# Antibody Fv variants against a Brassicaceae alpha crystallin/Hsp20 domain

The target, an alpha crystallin/Hsp20 domain from Brassicaceae: MAYESKQLPDGKLYVRVDMPGVPSDNFTVSVTNGRVKVTGEAPAVGHDSSGRFYSGDVAMLSTPVDIPSHRIKTITKNGVTGLLIPPF

The starting Fv, numbered sequentially along its heavy (H:) and light (L:) chains: VH: EVQLVESGGGLVQPGGSLRLSCVASGLTISDYVMSWVRQAPGKGLEWVSAISAGSGSTYYSDSVKGRFTISRDSSMNTLYLQMDSLRVEDTAVYFCARGAEYYDDGGPRDSLAPDYWGQGTLVTVSS VL: QSVVTQPPSVSAAPGQKVTISCSGGSFEFELADVSWYQQLPGTAPKLLIYDDNKRPSGIPDRFSGSKSGTSATLDITGLQTGDEADYYCGTLDDDLTNGVFGGGTKLTVL

Modelled complex:
């Protein structure tokens, strides 16, 4: 699972995660103990195989903080998911 | 009551320098993203520079990078813009602005979106 | 430069509704927050909308914002002659590093 991150001027963290085939309603994001974890499932389509599952840590915050998922802004488009993680 | 008061504008020749000041009251500037935004006569708003809350990381538009320096003095509660190698295109009213503060309870977020603006100070670069 | 685009002018009669658009065209625009500003003649800009659709205290609910896809909008209902001003959208550039404003929209109340 490819990803990249960038600290923004307003203190937010931008994370971009490649999860080809994952619909916008078929992923989760969590920040627990400073770990930014993303999961996603690309279901099987047509003549495809059994689908794909993505899971991994995409960032580690300097402070072991929990951030509720509803405070994390997300956009999924064309197999790419962007995250904005608020400052803590 | 929050106030931002800019000063230091004036008439300067191309290649010259000016230092703008923005004295804040009713807020501690190091708690906020602080910005300079300019507006050339009869033109729209142009973001110029910002300094992040806490860490004080600095950011510049491409049009001013390398020529302008944003800074702050927490003891004076004052934001500065040092403008060097000034050009005619830098002629504008310069506004000091405060970004919204992020609250842990889900209130307004700290951002580059200014929620309080000073009245501005005019910089005219002309021979 | 990834410029956000606004119409240069809009107009409507008192009591009517106008919609002002702000188009970015990028993935990063869809993710970034959009703010809206009113600038009355001879004054500093005033924040109307932040975080795409939220109003700061003291802004009446006849001002509303929304964002869908690569476009954000400011709606003003119940137009008053005092609403005649320039309106700007603000957001981040495609690098999410620098602030950027739209070119502004002049609202005329006829």
């Amino acid at each position: 699972m490819a990803y990249e991150s960038k600290q923004l001027p307003d203190g937010k963290l931008y994370v971009r995660v490649d999860m080809p085939g994952v619909p916008s309603d078929n992923f989760t994001v969590s920040v627990t103990n400073g770990r930014v974890k993303v999961t996603g499932e690309a279901p099987a389509v047509g003549h495809d195989s059994s689908g794909r599952f993505y899971s991994g840590d995409v960032a580690m915050l300097s402070t072991p903080v929990d951030i509720p998922s509803h405070r994390i802004k997300t956009i999924t488009k064309n197999g790419v998911t962007g995250l904005l993680i608020p400052p803590f | 009551e929050v106030q931002l008061v800019e000063s230091g504008g004036g008439l300067v020749q191309p290649g010259g320098s000016l230092r703008l000041s923005c004295v804040a009251s009713g807020l501690t500037i190091s708690d906020y993203v602080m910005s300079w935004v300019r507006q050339a006569p009869g033109k729209g708003l142009e973001w110029v520079s910002a300094i992040s809350a806490g860490s004080g990381s600095t950011y510049y538009s491409d049009s001013v990078k390398g020529r302008f320096t944003i800074s702050r003095d927490s003891s004076m509660n004052t934001l500065y813009l040092q403008m060097d190698s000034l050009r005619v295109e830098d002629t504008a009213v310069y506004f000091c602005a405060r970004g919204a503060e992020y609250y842990d309870d889900g209130g307004p977020r700290d951002s580059l979106a200014p929620d309080y603006w000073g009245q501005g100070t005019l910089v005219t670069v002309s021979s | 430069q990834s410029v956000v685009t606004q119409p240069p002018s809009v107009s409507a009669a008192p009591g009517q509704k106008v919609t002002i658009s702000c188009s970015g065209g990028s993935f990063e625009f869809e993710l970034a927050d959009v703010s809206w500003y009113q600038q009355l003649p001879g004054t500093a800009p005033k924040l109307l909308i932040y975080d795409d659709n939220k109003r700061p205290s003291g802004i009446p609910d006849r001002f509303s914002g929304s964002k869908s896809g690569t476009s954000a909008t400011l709606d003003i209902t119940g137009l008053q002659t005092g609403d005649e001003a320039d309106y700007y959208c603000g957001t981040l550039d495609d690098d999410l590093t620098n602030g950027v404003f739209g070119g502004g929209t002049k609202l005329t109340v006829l």

All structures and effects described here come from computation, not experiment.

## CDR-L1 and the strands around target I75

If H:Y102S, L:F27I and L:D33Q are introduced, the predicted verdict for binding is impairment. In the template, the best design so far, H:Y102 rests on P87 (residues without a prefix are the target's). L:F27 covers I75, K77, V80 and G82, and L:D33 forms salt bridges with K12 and K73. The variant gives up both rings and a charge and cannot be placed reliably, so no single loss can be blamed.

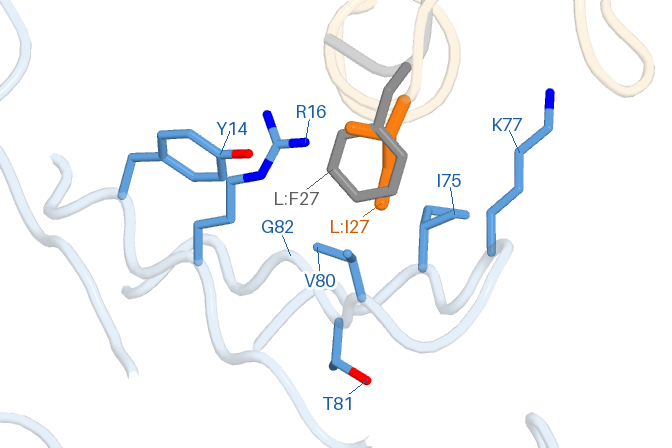
L:F27I near target I75, K77 and V80, with the old side chain gray, the new one orange and target residues blue. In every panel, a dashed line is a polar contact in that particular model; the text follows the consensus of the predictions, so the two can differ.

From what the model says, L:F27H alone likely diminishes binding. Again no dependable complex emerges. Histidine keeps a ring but is smaller and more polar, which probably suits the greasy surface of I75 and V80 poorly.

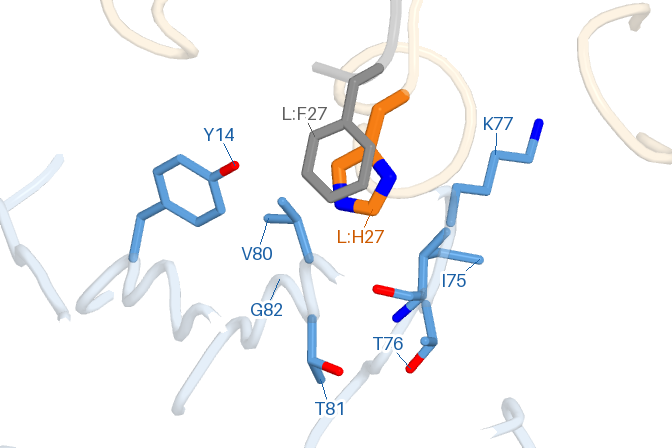
L:F27H beside target I75, K77, V80 and G82.

Given H:Y103F and L:L31Y, predicted binding drops. H:Y103 has no lasting contact, whereas L:L31 nestles among Y14, K73, T74, I75, G82 and L84 and makes a backbone hydrogen bond to K73. Tyrosine may be too bulky for this pocket, though the paired mutations and an uncertain pose leave that open.

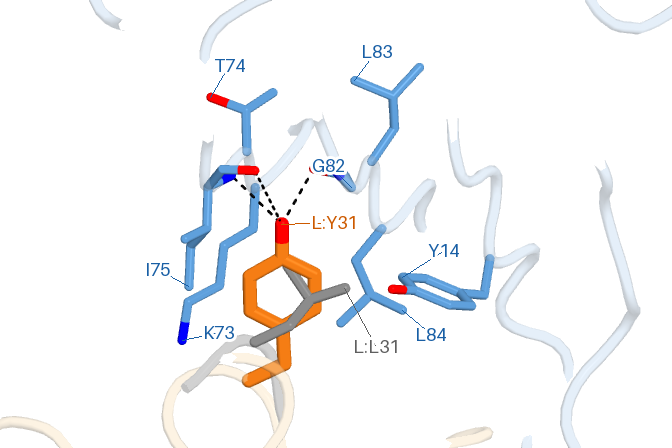
L:L31Y among target Y14, K73, I75 and L84.

With L:L31I, the computed verdict is essentially no change. Isoleucine touches the same residues and keeps the hydrogen bond, so the pocket appears to accept different branching at the same size. The template stays.

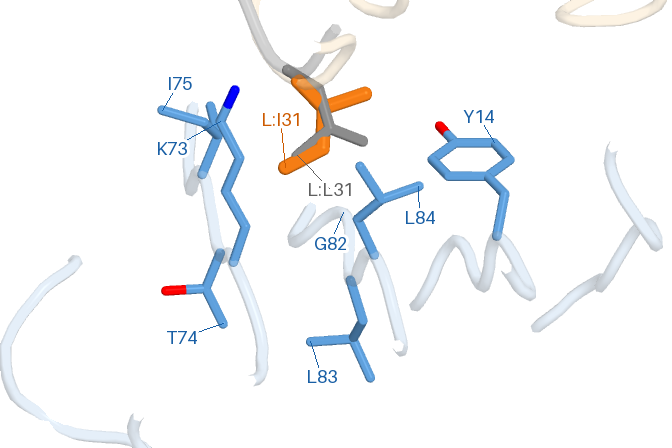
L:L31I among target Y14, K73, I75 and L84.

## CDR-L3 and the surface around target L8

According to the model, H:G107V with L:L96M likely enhances binding. L:L96 lies against L8 and Y14, and the longer, flexible methionine also reaches L84. H:107 makes no stable contact before or after. Elsewhere, H:Y59 gains packing on L8, while H:R109 comes near the similarly charged R71. Broader hydrophobic contact is a plausible cause, but neither mutation is isolated. Both enter the template.

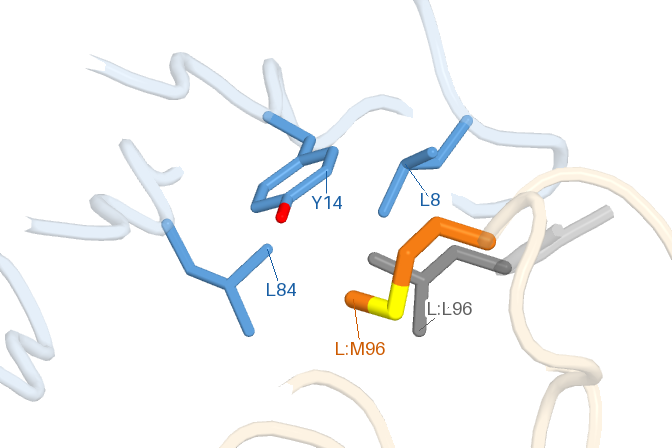
L:L96M with target L8, Y14 and L84.

Given L:N98L, modelled binding rises, and this mutation is also carried forward. Neither side chain holds a contact with the target, but H:V33 and H:S52 now pack on P9, and H:Y59 on Q7. The effect seems indirect, perhaps through how CDR-L3 settles against the heavy chain.

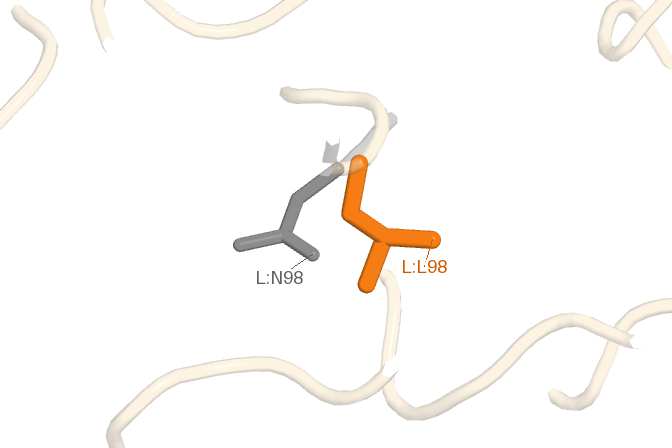
L:N98L, with no target residue close enough to be drawn.

## The two ends of the interface: target V80 and P9

If H:D110H and L:F27M are introduced, the expected result is little change, and the template stands. H:110 only grazes D10 in either form. Methionine at L:27 keeps I75 and V80 but lets go of K77, T81 and G82, and H:Y59 slips off Q7. Covering the two hydrophobic side chains may be the main job of L:27.

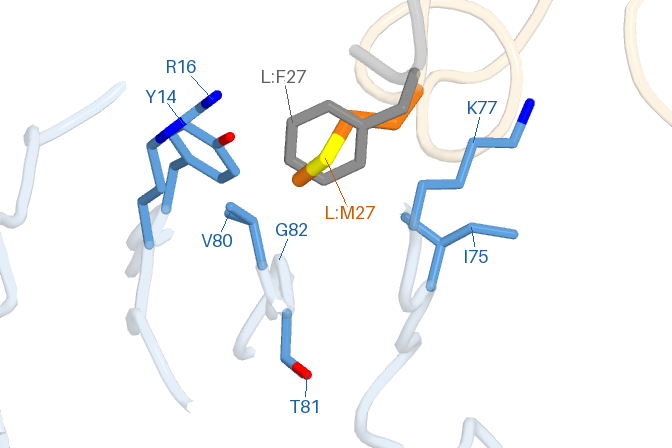
L:F27M beside target I75, K77, V80, T81 and G82.

The model suggests that H:V33M with H:D110N likely weakens binding. Methionine extends the CDR-H1 contact from P9 to D10, and H:L112 also meets D10, while H:110 loses its faint touch there. H:Y59 gives up its packing on Q7 and its hydrogen bond to the L8 backbone. Nonpolar contact with an aspartate is probably poor compensation.

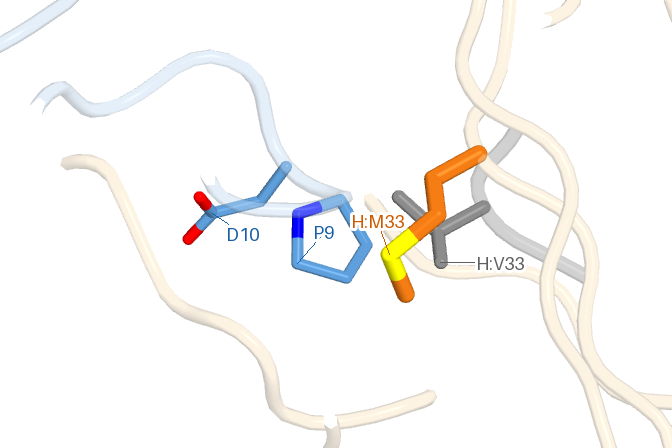
H:V33M next to target P9 and D10.

Given H:Y59E, predicted binding falls. This CDR-H2 tyrosine lies along Q7, L8 and P9 and hydrogen-bonds to the backbone of Q7 and L8. Glutamate retains only the P9 contact. New contacts of H:V33 with D10 and L:L92 with L8, and a salt bridge from L:D52 to K73, apparently cannot replace a side chain that offers both a flat face and a hydrogen-bond donor.

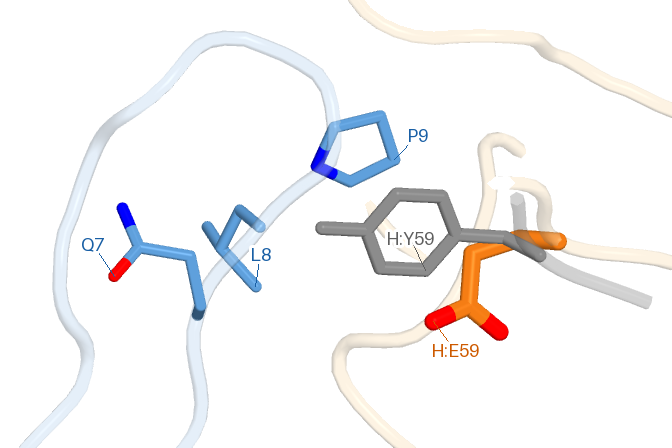
H:Y59E along target Q7, L8 and P9.

If H:V107G and L:L98P are introduced, the computed verdict is severe impairment. H:107 stays clear of the target, while the proline newly touches P9. H:D105 gains contacts with H70 and R71, and L:D52 pairs with K73. However, H:Y59 loses Q7 packing and its bond to the L8 backbone, and L:L31 loses its bond to K73. Proline's rigid backbone may distort CDR-L3, although the return to glycine could contribute.

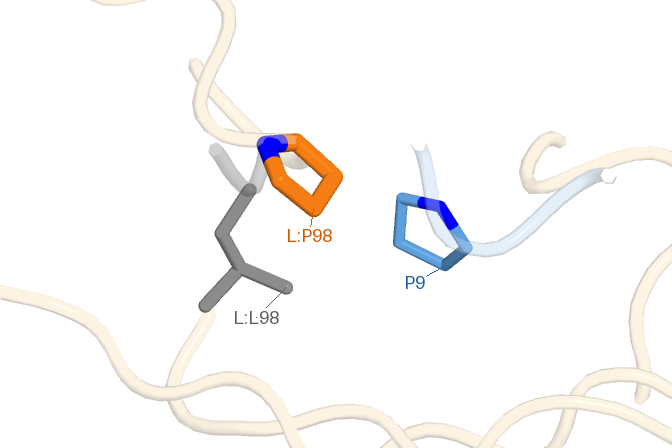
L:L98P beside target P9.

From what the model says, H:Y59S, L:L31S and L:M96Q together likely diminish binding sharply. Polar side chains replace the ring along Q7 to P9, the leucine in the pocket and the methionine against Y14. No credible pose remains, plausibly because so much hydrophobic packing goes at once.

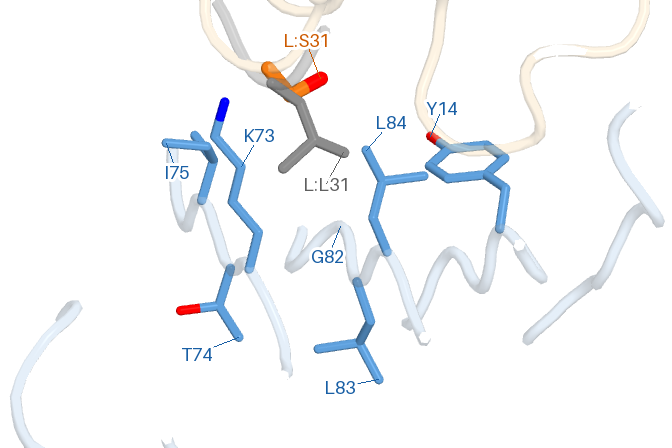
L:L31S among target Y14, K73, I75 and L84, with the variant laid onto the template's pose.

## CDR-H3, CDR-L3 and the target's loops

Given H:A100L, H:E101Q and L:L92F, predicted binding rises. Neither CDR-H3 position engages the target before or after. L:L92 merely brushes L8, whereas the broader phenylalanine spans L8, P9 and D10. H:V107 now meets F88 and H:R109 meets P86, while H:V33 leaves P9 and L:D33 loses its salt bridge to K73. The ring offers the most direct explanation, but the heavy-chain mutations may help by reshaping their loop. All three join the template.

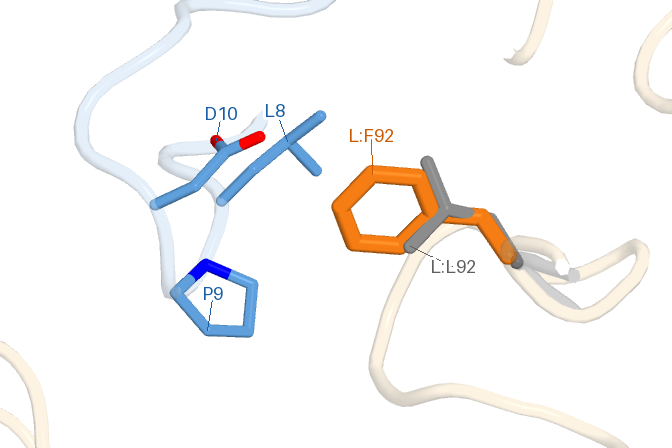
L:L92F against target L8, P9 and D10.

With L:M96F, the modelled verdict is no real change, so methionine stays. The ring covers the same L8, Y14 and L84, although L:E28 loses a hydrogen bond to Y14. This patch seems to accept either large hydrophobic side chain.

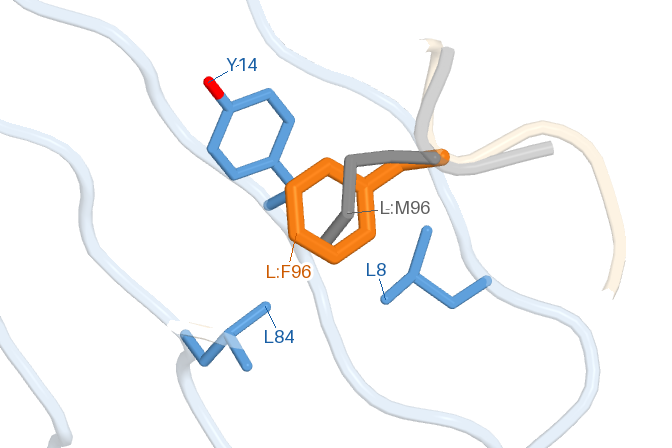
L:M96F with target L8, Y14 and L84.

The model indicates that H:Y102W likely has little effect on binding, and it is not adopted. In this template the tyrosine only skims K12, and tryptophan finds no regular partner, though H:V107 gains contact with R71. A larger ring seems to add little at this peripheral position.

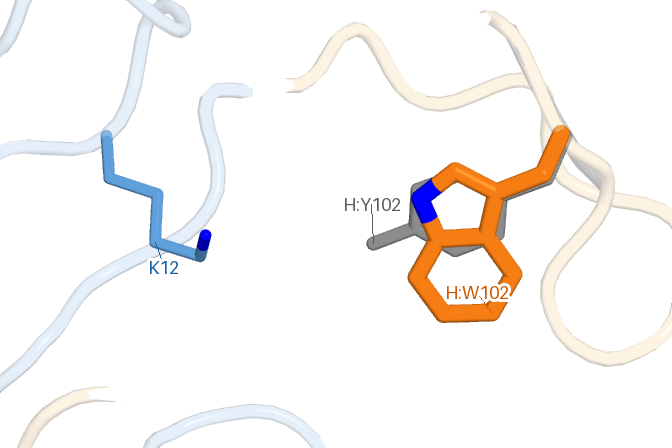
H:Y102W near target K12.

## CDR-H2 and the pocket beside target Y14

Given H:Y59N, H:R109L and L:L31R, expected binding drops steeply. The variant removes the ring along Q7 to P9 and an arginine that packs on P86 and hydrogen-bonds to the F88 backbone. It also places a long, positive side chain at the largely nonpolar pocket beside K73. Any of these could matter, and the model finds no convincing arrangement to tell them apart.

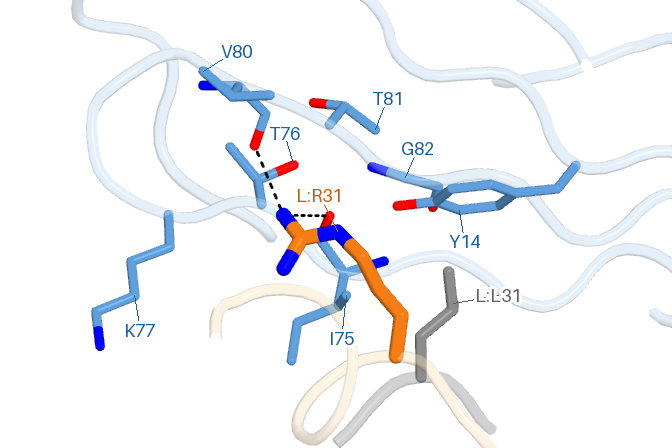
L:L31R with target Y14, I75, K77 and V80.

If H:S52Y, H:Y59G and L:T97V are introduced, the predicted verdict is strong impairment. H:S52 lightly touches P9, and L:T97 lightly touches K6 and P9. Glycine removes the side chain that holds Q7 to P9, and the pose becomes unreliable. Losing H:Y59 is the likeliest cause, with crowding at H:52 also possible.

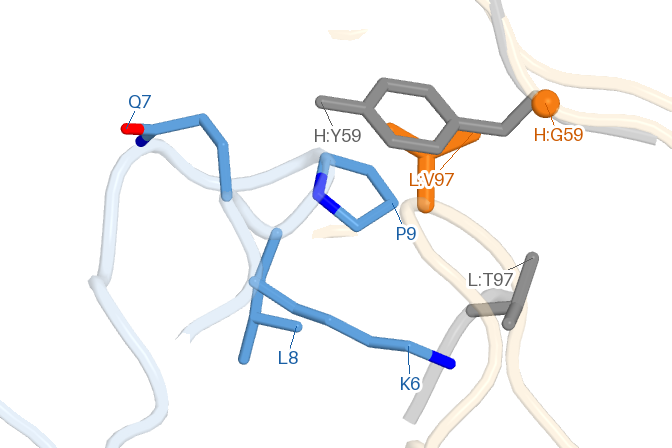
H:Y59G and L:T97V near target K6, Q7, L8 and P9, with the variant laid onto the template's pose.

By the model's account, H:V107G with L:L31T likely leaves binding about level, and the template is retained. Threonine keeps Y14, G82, L84 and the backbone bond to K73, but no longer packs on K73, T74 or I75. Glycine scarcely reaches F88. H:Y59 loses its bond to L8, H:R109 leaves P86 and L:F92 leaves D10. New packing of H:D105 on R71, H:D110 on D10 and L:E28 on Y14 may compensate. Tolerance of H:V107G here casts more suspicion on L:L98P in the earlier pairing.

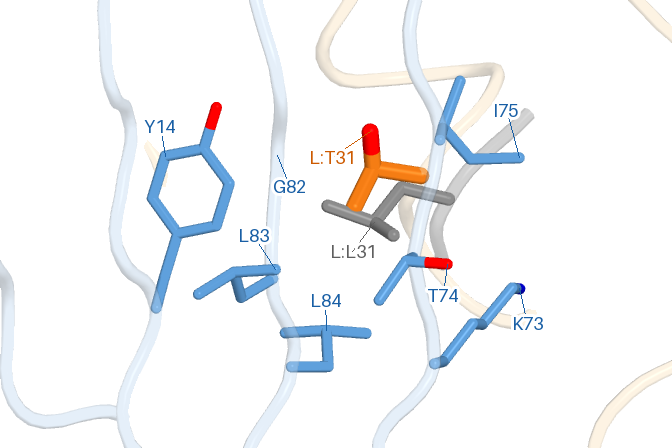
L:L31T among target Y14, K73, G82 and L84.

Given L:E30S and L:L31Y, computed binding falls heavily. Serine trades the salt bridge with K77 for contact with I75. Tyrosine occupies the pocket and hydrogen-bonds to Y14, but loses T74 and the backbone bond to K73. L:F27 leaves T81 and H:R109 leaves P86, while H:D110 packs on D10 and L:D33 regains K73. Both variants containing L:L31Y fare poorly, which suggests the ring displaces the loop, though the lost charge may also count here.

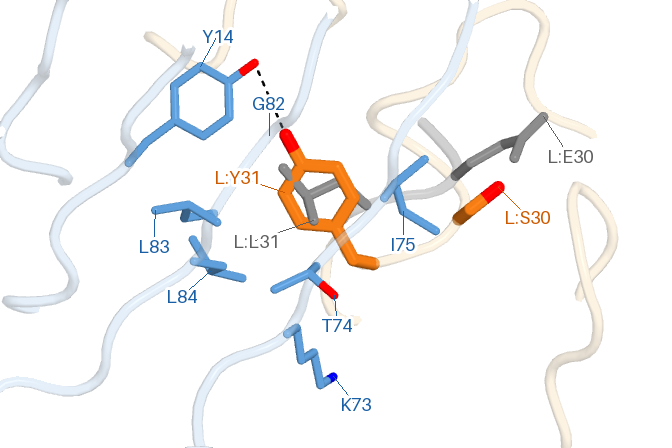
L:L31Y and L:E30S, with target Y14, K73, I75 and L84.

## The interface as a whole

The best design carries H:A100L, H:E101Q, H:G107V, L:L92F, L:L96M and L:N98L. It is predicted to bind far better than the starting Fv, with moderate confidence in the modelled interface.

Its sequence: VH: EVQLVESGGGLVQPGGSLRLSCVASGLTISDYVMSWVRQAPGKGLEWVSAISAGSGSTYYSDSVKGRFTISRDSSMNTLYLQMDSLRVEDTAVYFCARGLQYYDDGVPRDSLAPDYWGQGTLVTVSS VL: QSVVTQPPSVSAAPGQKVTISCSGGSFEFELADVSWYQQLPGTAPKLLIYDDNKRPSGIPDRFSGSKSGTSATLDITGLQTGDEADYYCGTFDDDMTLGVFGGGTKLTVL

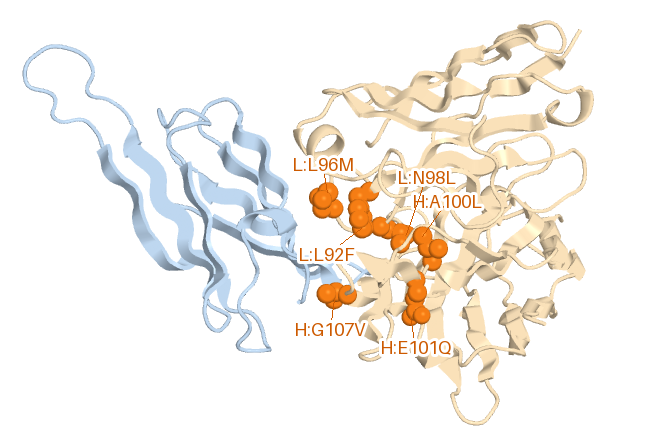
The whole complex, with the target pale blue, the binder pale orange and side chains that differ from the start as orange spheres.

The predictions favor hydrophobic coverage of the target's strands. L:31 suits a compact side chain, leucine or isoleucine, between Y14, I75 and L84, with its backbone bonded to K73; threonine appears tolerable. L:27 suits phenylalanine, or possibly methionine, over I75 and V80, and L:96 suits methionine or phenylalanine over L8, Y14 and L84.

Along Q7 to D10, they favor tyrosine at H:59 for packing and backbone hydrogen bonds and, less certainly, phenylalanine at L:92. Leucine at L:98 helps without direct contact. Acidic L:E28, L:E30 and L:D52 complement R16, K77 and K73, and H:D105 complements R71, although none is tested alone.

The predictions argue against replacing H:Y59 and against histidine at L:27. From combined mutations, they also caution against tyrosine, arginine or serine at L:31 and proline at L:98.